Designing a minibinder for a Streptomyces DUF2283 domain-containing protein

The binder covers a patch of strands and neighbouring loops on this Streptomyces DUF2283 domain-containing protein. The strands display aspartates and tryptophans alongside arginine and lysine. All structures and outcomes here are computed, and none comes from measurement.

Target sequence: MSMIKPIEVDWQQETGRLHIRYEHPDGRHTRTPAHRESVPARAVLDLDEDGRLLDADIKGLTPTVVRRLAPYSCSSVTENSGPGISLDADAAWLWLHLRKGPRDRQLRGDAHVLLDFRDGLLAEVTLTLHEARGRTAEMSG

Starting binder: NLEEKIKKLAKEFLEYNGKKKGSSIVENDEDVLSEIKKYAKLNYKFESEEEAKDIANEAFKLYILSQ

Initially, the binder's second helix lies across target W93 and W95, with binder K38 meeting target D46, D55 and D57. Mutations always refer to the binder. Each variant is built from, and compared with, the best design so far, called the reference.

1. Problem: Might the A52H variant be expected to bind more poorly? Solution: No; it is predicted to bind better and becomes the reference. Neither residue at this third-helix position steadily touches the target. Elsewhere, binder D31 gains a salt bridge to target R42, and binder K41 trades its hydrogen bond to target S86 for a backbone bond with target E79, suggesting an indirect benefit.

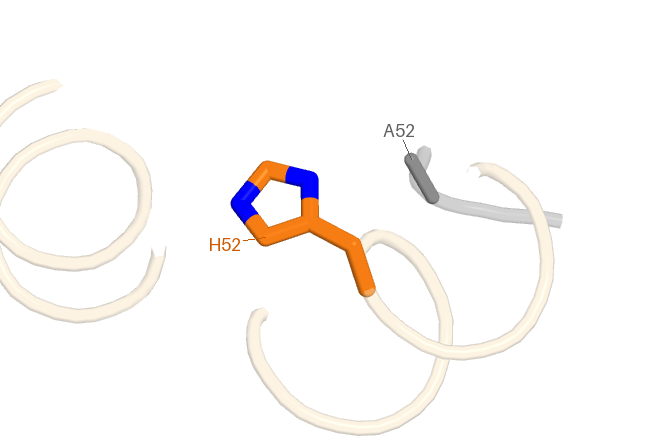
A52H, with old side chains gray, new ones orange and target residues blue, though none is close enough to draw here. These views use one predicted model apiece and draw its polar contacts as dashes; only those that persist from model to model count as bonds in the text.

2. Problem: After I25Y, does predicted binding go down? Solution: No, it goes up, and Y25 is kept. The loop isoleucine only grazes target Q106, R108 and R135, and tyrosine makes no lasting contact, so the contacts leave the gain unexplained.

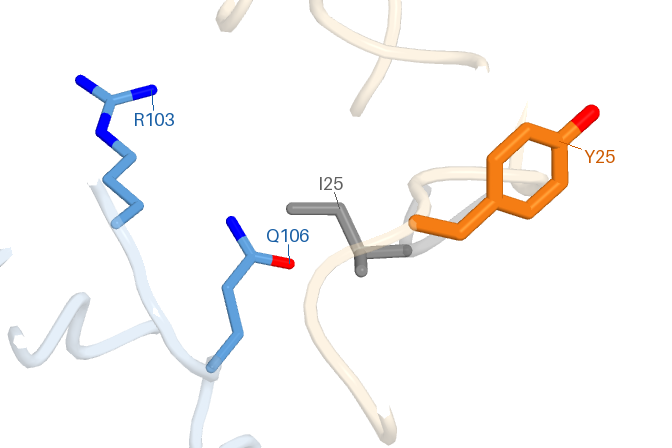
I25Y beside target R103 and Q106.

3. Problem: With S23K+Y25I+E27I, would the binder hold more firmly? Solution: No, far less firmly, by prediction. Binder position 23, in the first helix, loses faint contact with target R105 and Q106. In the binder's loop, I25 rests against target R103 and Q106, while position 27 stays unengaged. The binder shifts, losing hydrogen bonds to target E79, K100 and Q106 while regaining one to S86. No single mutation can be blamed.

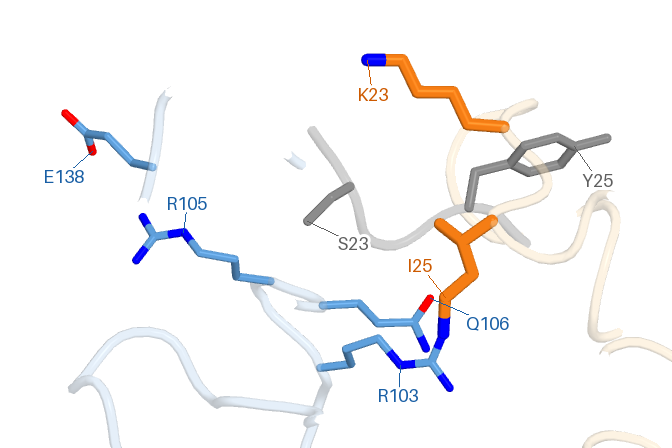
Y25I and S23K with target R103, R105, Q106 and E138.

4. Problem: Might S24G+Y25I+E27I bind more poorly? Solution: Yes, much poorer binding is expected. Of these binder loop residues, only S24 previously brushes the target, at D104, R105 and Q106, yet the variant has no reliable placement. An altered loop shape is one possible cause.

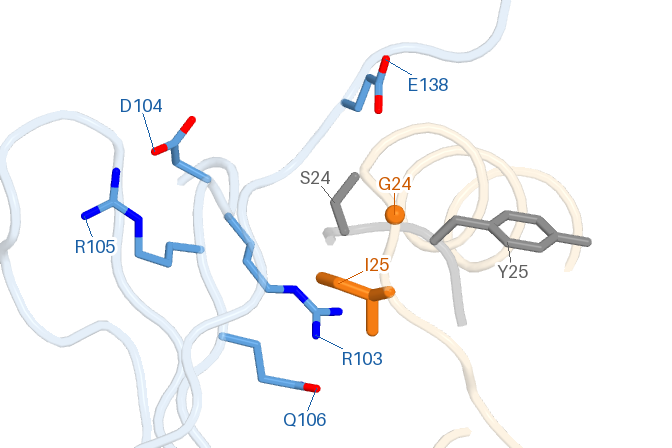
Y25I and S24G with target R103 through Q106 and E138.

5. Problem: Does binding fall after N28P? Solution: Yes, it is predicted to fall. Neither loop residue steadily contacts the target, but the binder moves, its D31 losing the salt bridge to target R42 and its E35 the hydrogen bond to target Q106. Proline restricts the backbone and may distort the approach to the second helix.

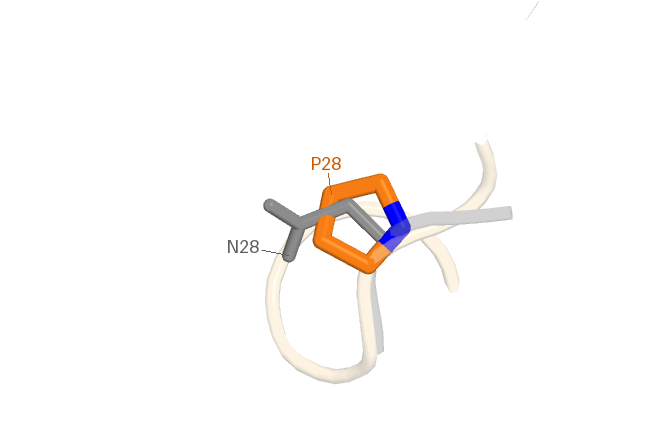
N28P, with no target residue near enough to draw.

6. Problem: Would Y16D+K21Y+S23H give a firmer hold? Solution: No, the modelled hold is weaker. In the binder's first helix, position 16 stops packing against target R103, H23 takes up contact with that arginine, and position 21 exchanges a light touch on target D104 for G101 and R103. The binder shifts and loses bonds to target R42, E79 and Q106, which may outweigh its new contacts.

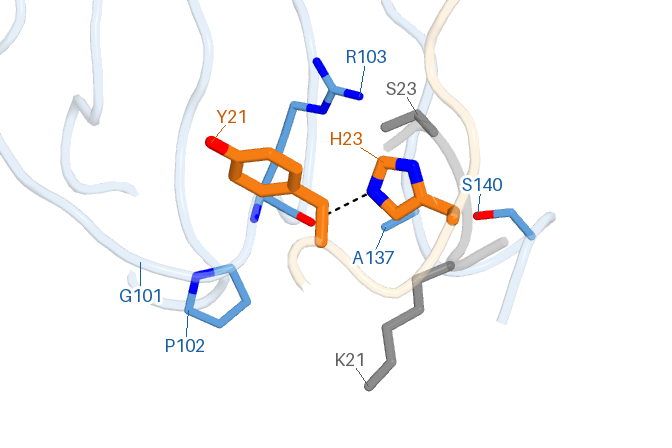
K21Y and S23H with target G101, P102, R103, A137 and S140.

7. Problem: Might S24G alone be expected to weaken binding? Solution: Yes, poorer binding is expected. Serine skims target D104, R105 and Q106, whereas glycine skims R103. Such faint contacts explain little, though glycine may loosen this version of the loop.

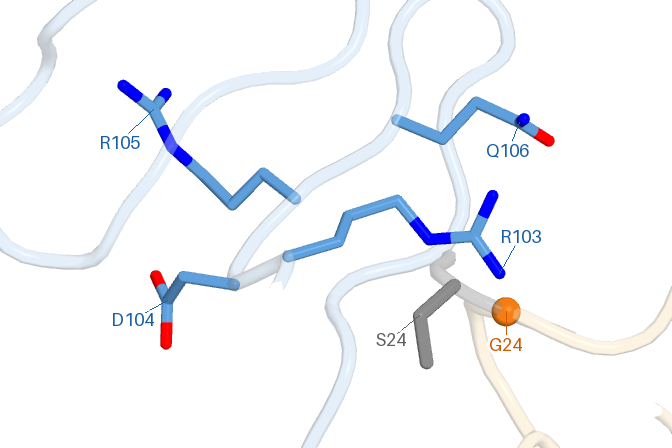
S24G beside target R103 through Q106.

8. Problem: After L42E, does binding go down? Solution: Yes, predicted binding drops sharply. The second-helix leucine nestles against target V77, W95 and H97, and its backbone hydrogen-bonds to target K100. With glutamate, no dependable bound arrangement emerges. A carboxylate is costly to remove from water and probably suits this largely nonpolar patch poorly.

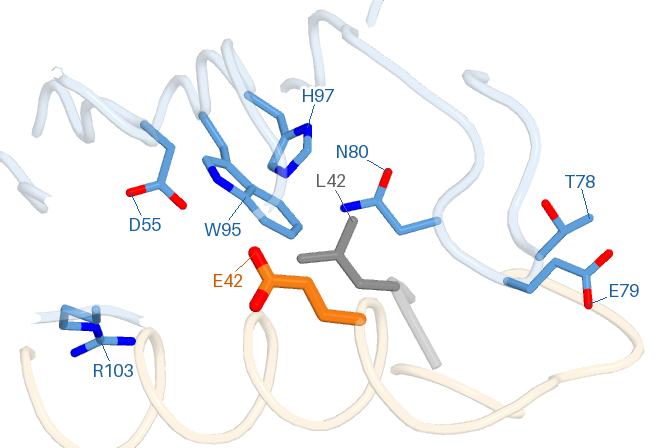
L42E amid target residues including D55, E79, W95 and H97.

9. Problem: Would the binder hold more firmly with Y44H? Solution: No, the predicted hold is about the same, and the reference keeps Y44. Both rings only brush target E79 from a binder loop, so little seems to depend on the choice.

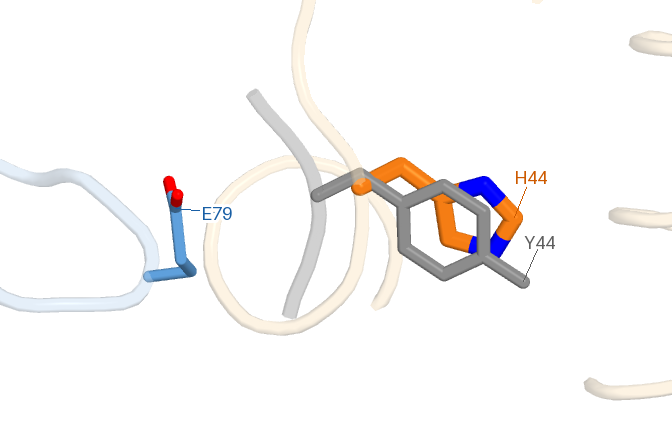
Y44H beside target E79.

10. Problem: Might V26L+K38N bind more poorly? Solution: Yes, far poorer binding is expected, with no trustworthy placement. Binder V26, in the loop, scarcely reaches target Q106 and R108. Binder K38, in the second helix, forms salt bridges to target D46, D55 and D57 and lies against W93 and W95. Short, neutral asparagine cannot supply that reach or charge, making K38N the likelier cause, although it is not tested alone.

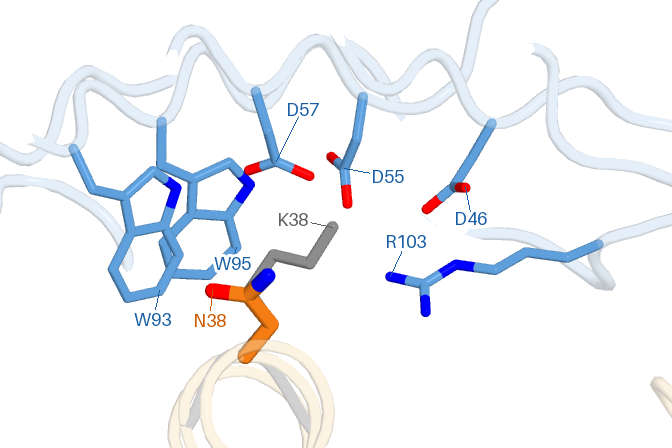
K38N with target D46, D55, D57, W93, W95 and R103.

11. Problem: Does binding decline after S24Y? Solution: Yes, computed binding declines. Serine's slight contacts with target D104, R105 and Q106 disappear, and tyrosine finds no steady partner. Binder E35 and L42 also lose hydrogen bonds to target Q106 and K100, respectively. Since glycine also fares worse, serine may best support this reference's loop shape.

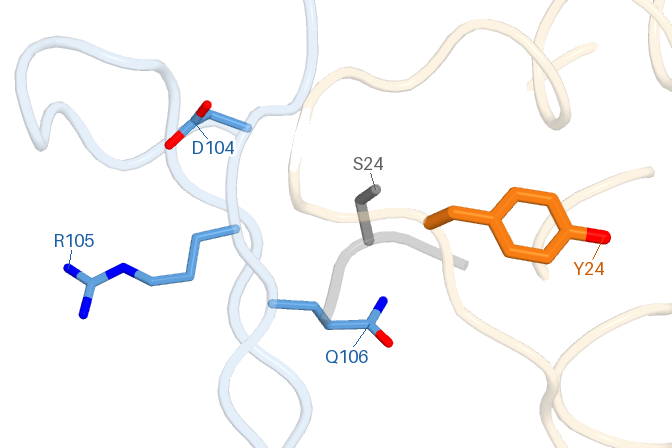
S24Y beside target D104, R105 and Q106.

12. Problem: Would S23H+S24K+E35Y tighten the hold? Solution: No, a much weaker hold is predicted, and the binder cannot be placed with confidence. Its S23 and S24 previously make only glancing contacts, but its second-helix E35 forms a salt bridge to target R103 and a hydrogen bond to Q106. Losing that negative charge plausibly hurts, though the other mutations may contribute.

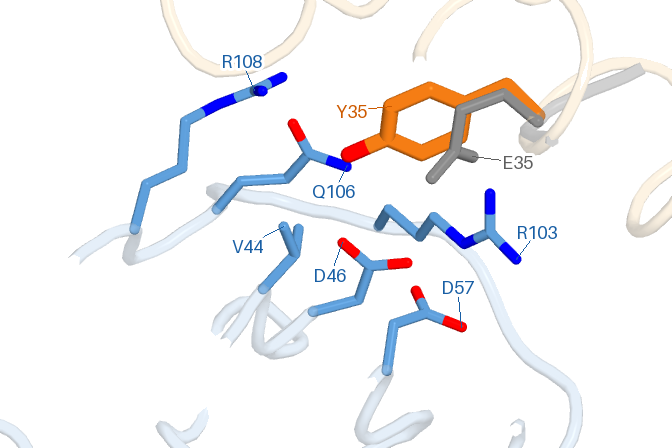
E35Y with target V44, D46, D57, R103, Q106 and R108.

13. Problem: Might K20L+E27I be expected to bind more poorly? Solution: No; better binding is predicted, and both mutations enter the reference. Neither old residue has a steady contact in the preceding reference. Now binder L20, in the first helix, packs against target R103, Q106, R135, T136 and A137, while binder I27 grazes target R108 and R135. Binder N17 hydrogen-bonds to target R135, and binder K19 and K21 pair their backbones with target E138 and T136. Leucine may suit the nonpolar parts of these target side chains, but the credit belongs to the pair.

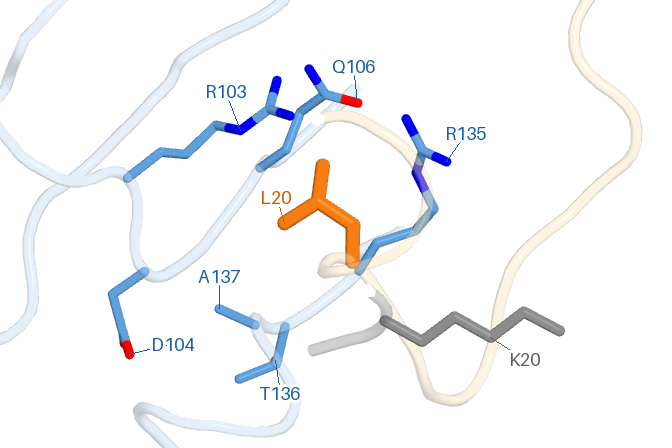
K20L with target R103, D104, Q106, R135, T136 and A137.

14. Problem: After Y25I+L42E, does binding fall? Solution: Yes, predicted binding falls steeply. In this reference, binder Y25 hydrogen-bonds to target R108 and leans on R108 and R133; isoleucine instead meets target R103 through Q106 as the binder shifts. Binder position 42 keeps contact with target W95 but loses H97. The result fits the harm from L42E alone, though Y25I may add to it.

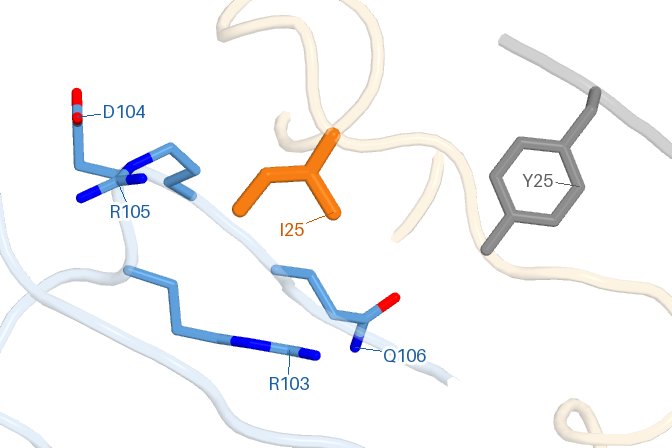
Y25I beside target R103 through Q106.

15. Problem: Would N28P make the present reference hold more firmly? Solution: No, far less firmly in the prediction. Asparagine lightly touches target R42, whereas proline sits against target R108. The binder moves, losing hydrogen bonds to target R135 and E138 and the contact between its L20 and target Q106. Again, proline seems to misdirect the loop.

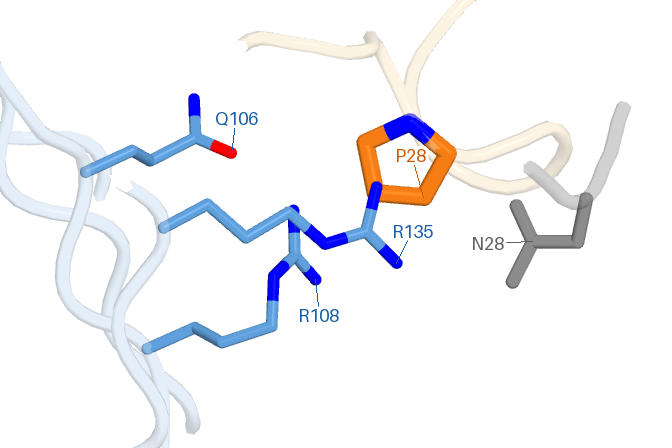
N28P with target Q106, R108 and R135.

16. Problem: Might Y16K+E30K bind more poorly? Solution: Yes, much poorer binding is expected, with no convincing bound position. Beforehand, binder Y16 lies against target R103 and bonds to it through the backbone, while binder E30, in the second helix, just reaches target A91. Added positive charge may be unwelcome near the target's arginines, but the mutations' effects cannot be separated.

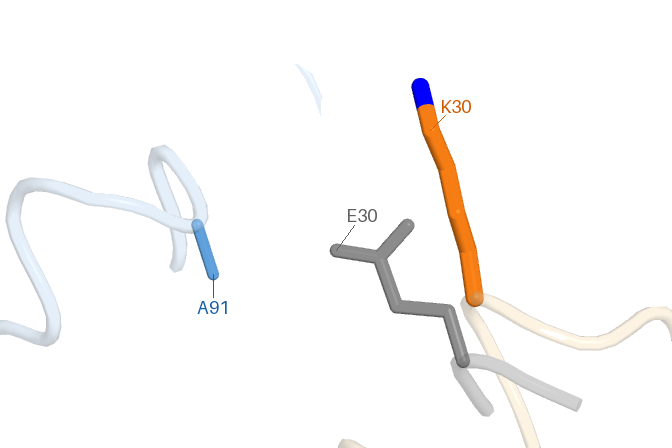
E30K beside target A91.

17. Problem: Does binding go down after N17M+L20Q+E35R? Solution: Yes, modelled binding drops greatly, leaving no reliable placement. The mutations replace binder N17, which hydrogen-bonds to target R135; binder L20, which packs around target R103 and R135; and binder E35, which forms salt bridges to target R103 and R108. Although E35 also lies near target D46 and D57, reversing its charge may trade that repulsion for a worse one with the arginines. No mutation is isolated here.

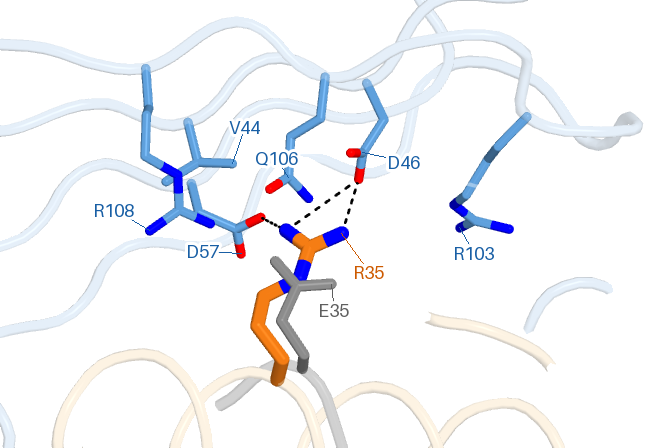
E35R with target V44, D46, D57, R103, Q106 and R108.

18. Problem: With S24G+Y25I+D29L, would the binder hold more firmly? Solution: Yes, a firmer hold is predicted, and all three mutations are kept. Binder positions 24 and 29, the latter in the second helix, lack steady contacts before and after. Binder position 25 leaves target R108 and R133 for R103 and D104. The binder shifts, its Y16 and E49 gaining hydrogen bonds to target R103 and S75, while bonds to target R135 and E138 disappear. These exchanges do not clearly explain the gain. S24G and Y25I fare poorly earlier, so context appears to matter, but D29L is never tested alone.

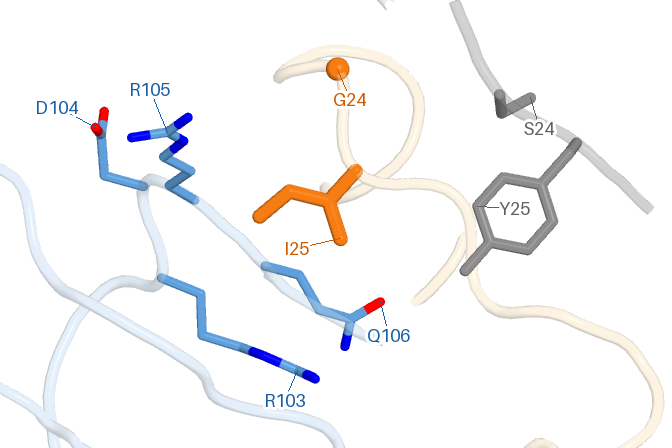
Y25I and S24G with target R103 through Q106.

Variant 18 is the best design overall, predicted to bind far better than the start and with a confidently modelled interface. It carries K20L+S24G+E27I+D29L+A52H, with position 25 back to isoleucine.

Final binder: NLEEKIKKLAKEFLEYNGKLKGSGIVINLEDVLSEIKKYAKLNYKFESEEEHKDIANEAFKLYILSQ

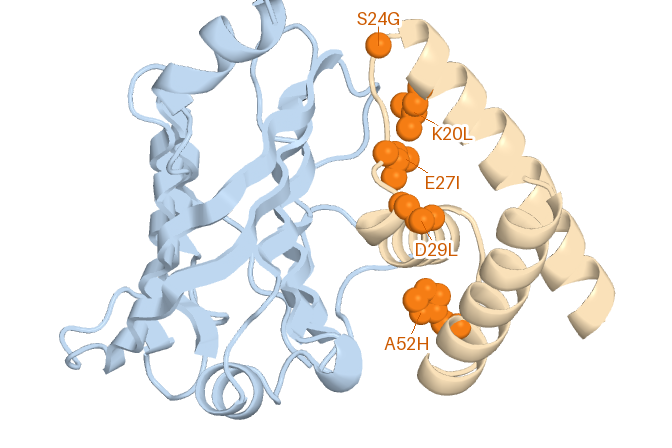
The final complex, with the target pale blue, the binder pale orange and side chains that differ from the start as orange spheres.

The predictions favor a second helix that matches the target's charges while covering its tryptophans. Binder position 38 suits a long, positive lysine that reaches target D46, D55 and D57 across W93 and W95. Binder position 35 suits glutamate facing target R103, and binder position 42 suits nonpolar leucine against target W95 and H97. Only the last preference is tested by a single mutation. In the final model, binder E30 and D31 also pair with target R42, binder D31 and S34 with target K59, and binder K37 and K53 with target D88.

Around target R103, the predictions favor aromatic or nonpolar side chains, supplied by binder Y16, L20 and I25, although the choices at binder positions 24 and 25 appear to depend on their neighbours. They disfavor glutamate at binder position 42, proline at 28, and combinations that remove the charge of binder K38 or E35.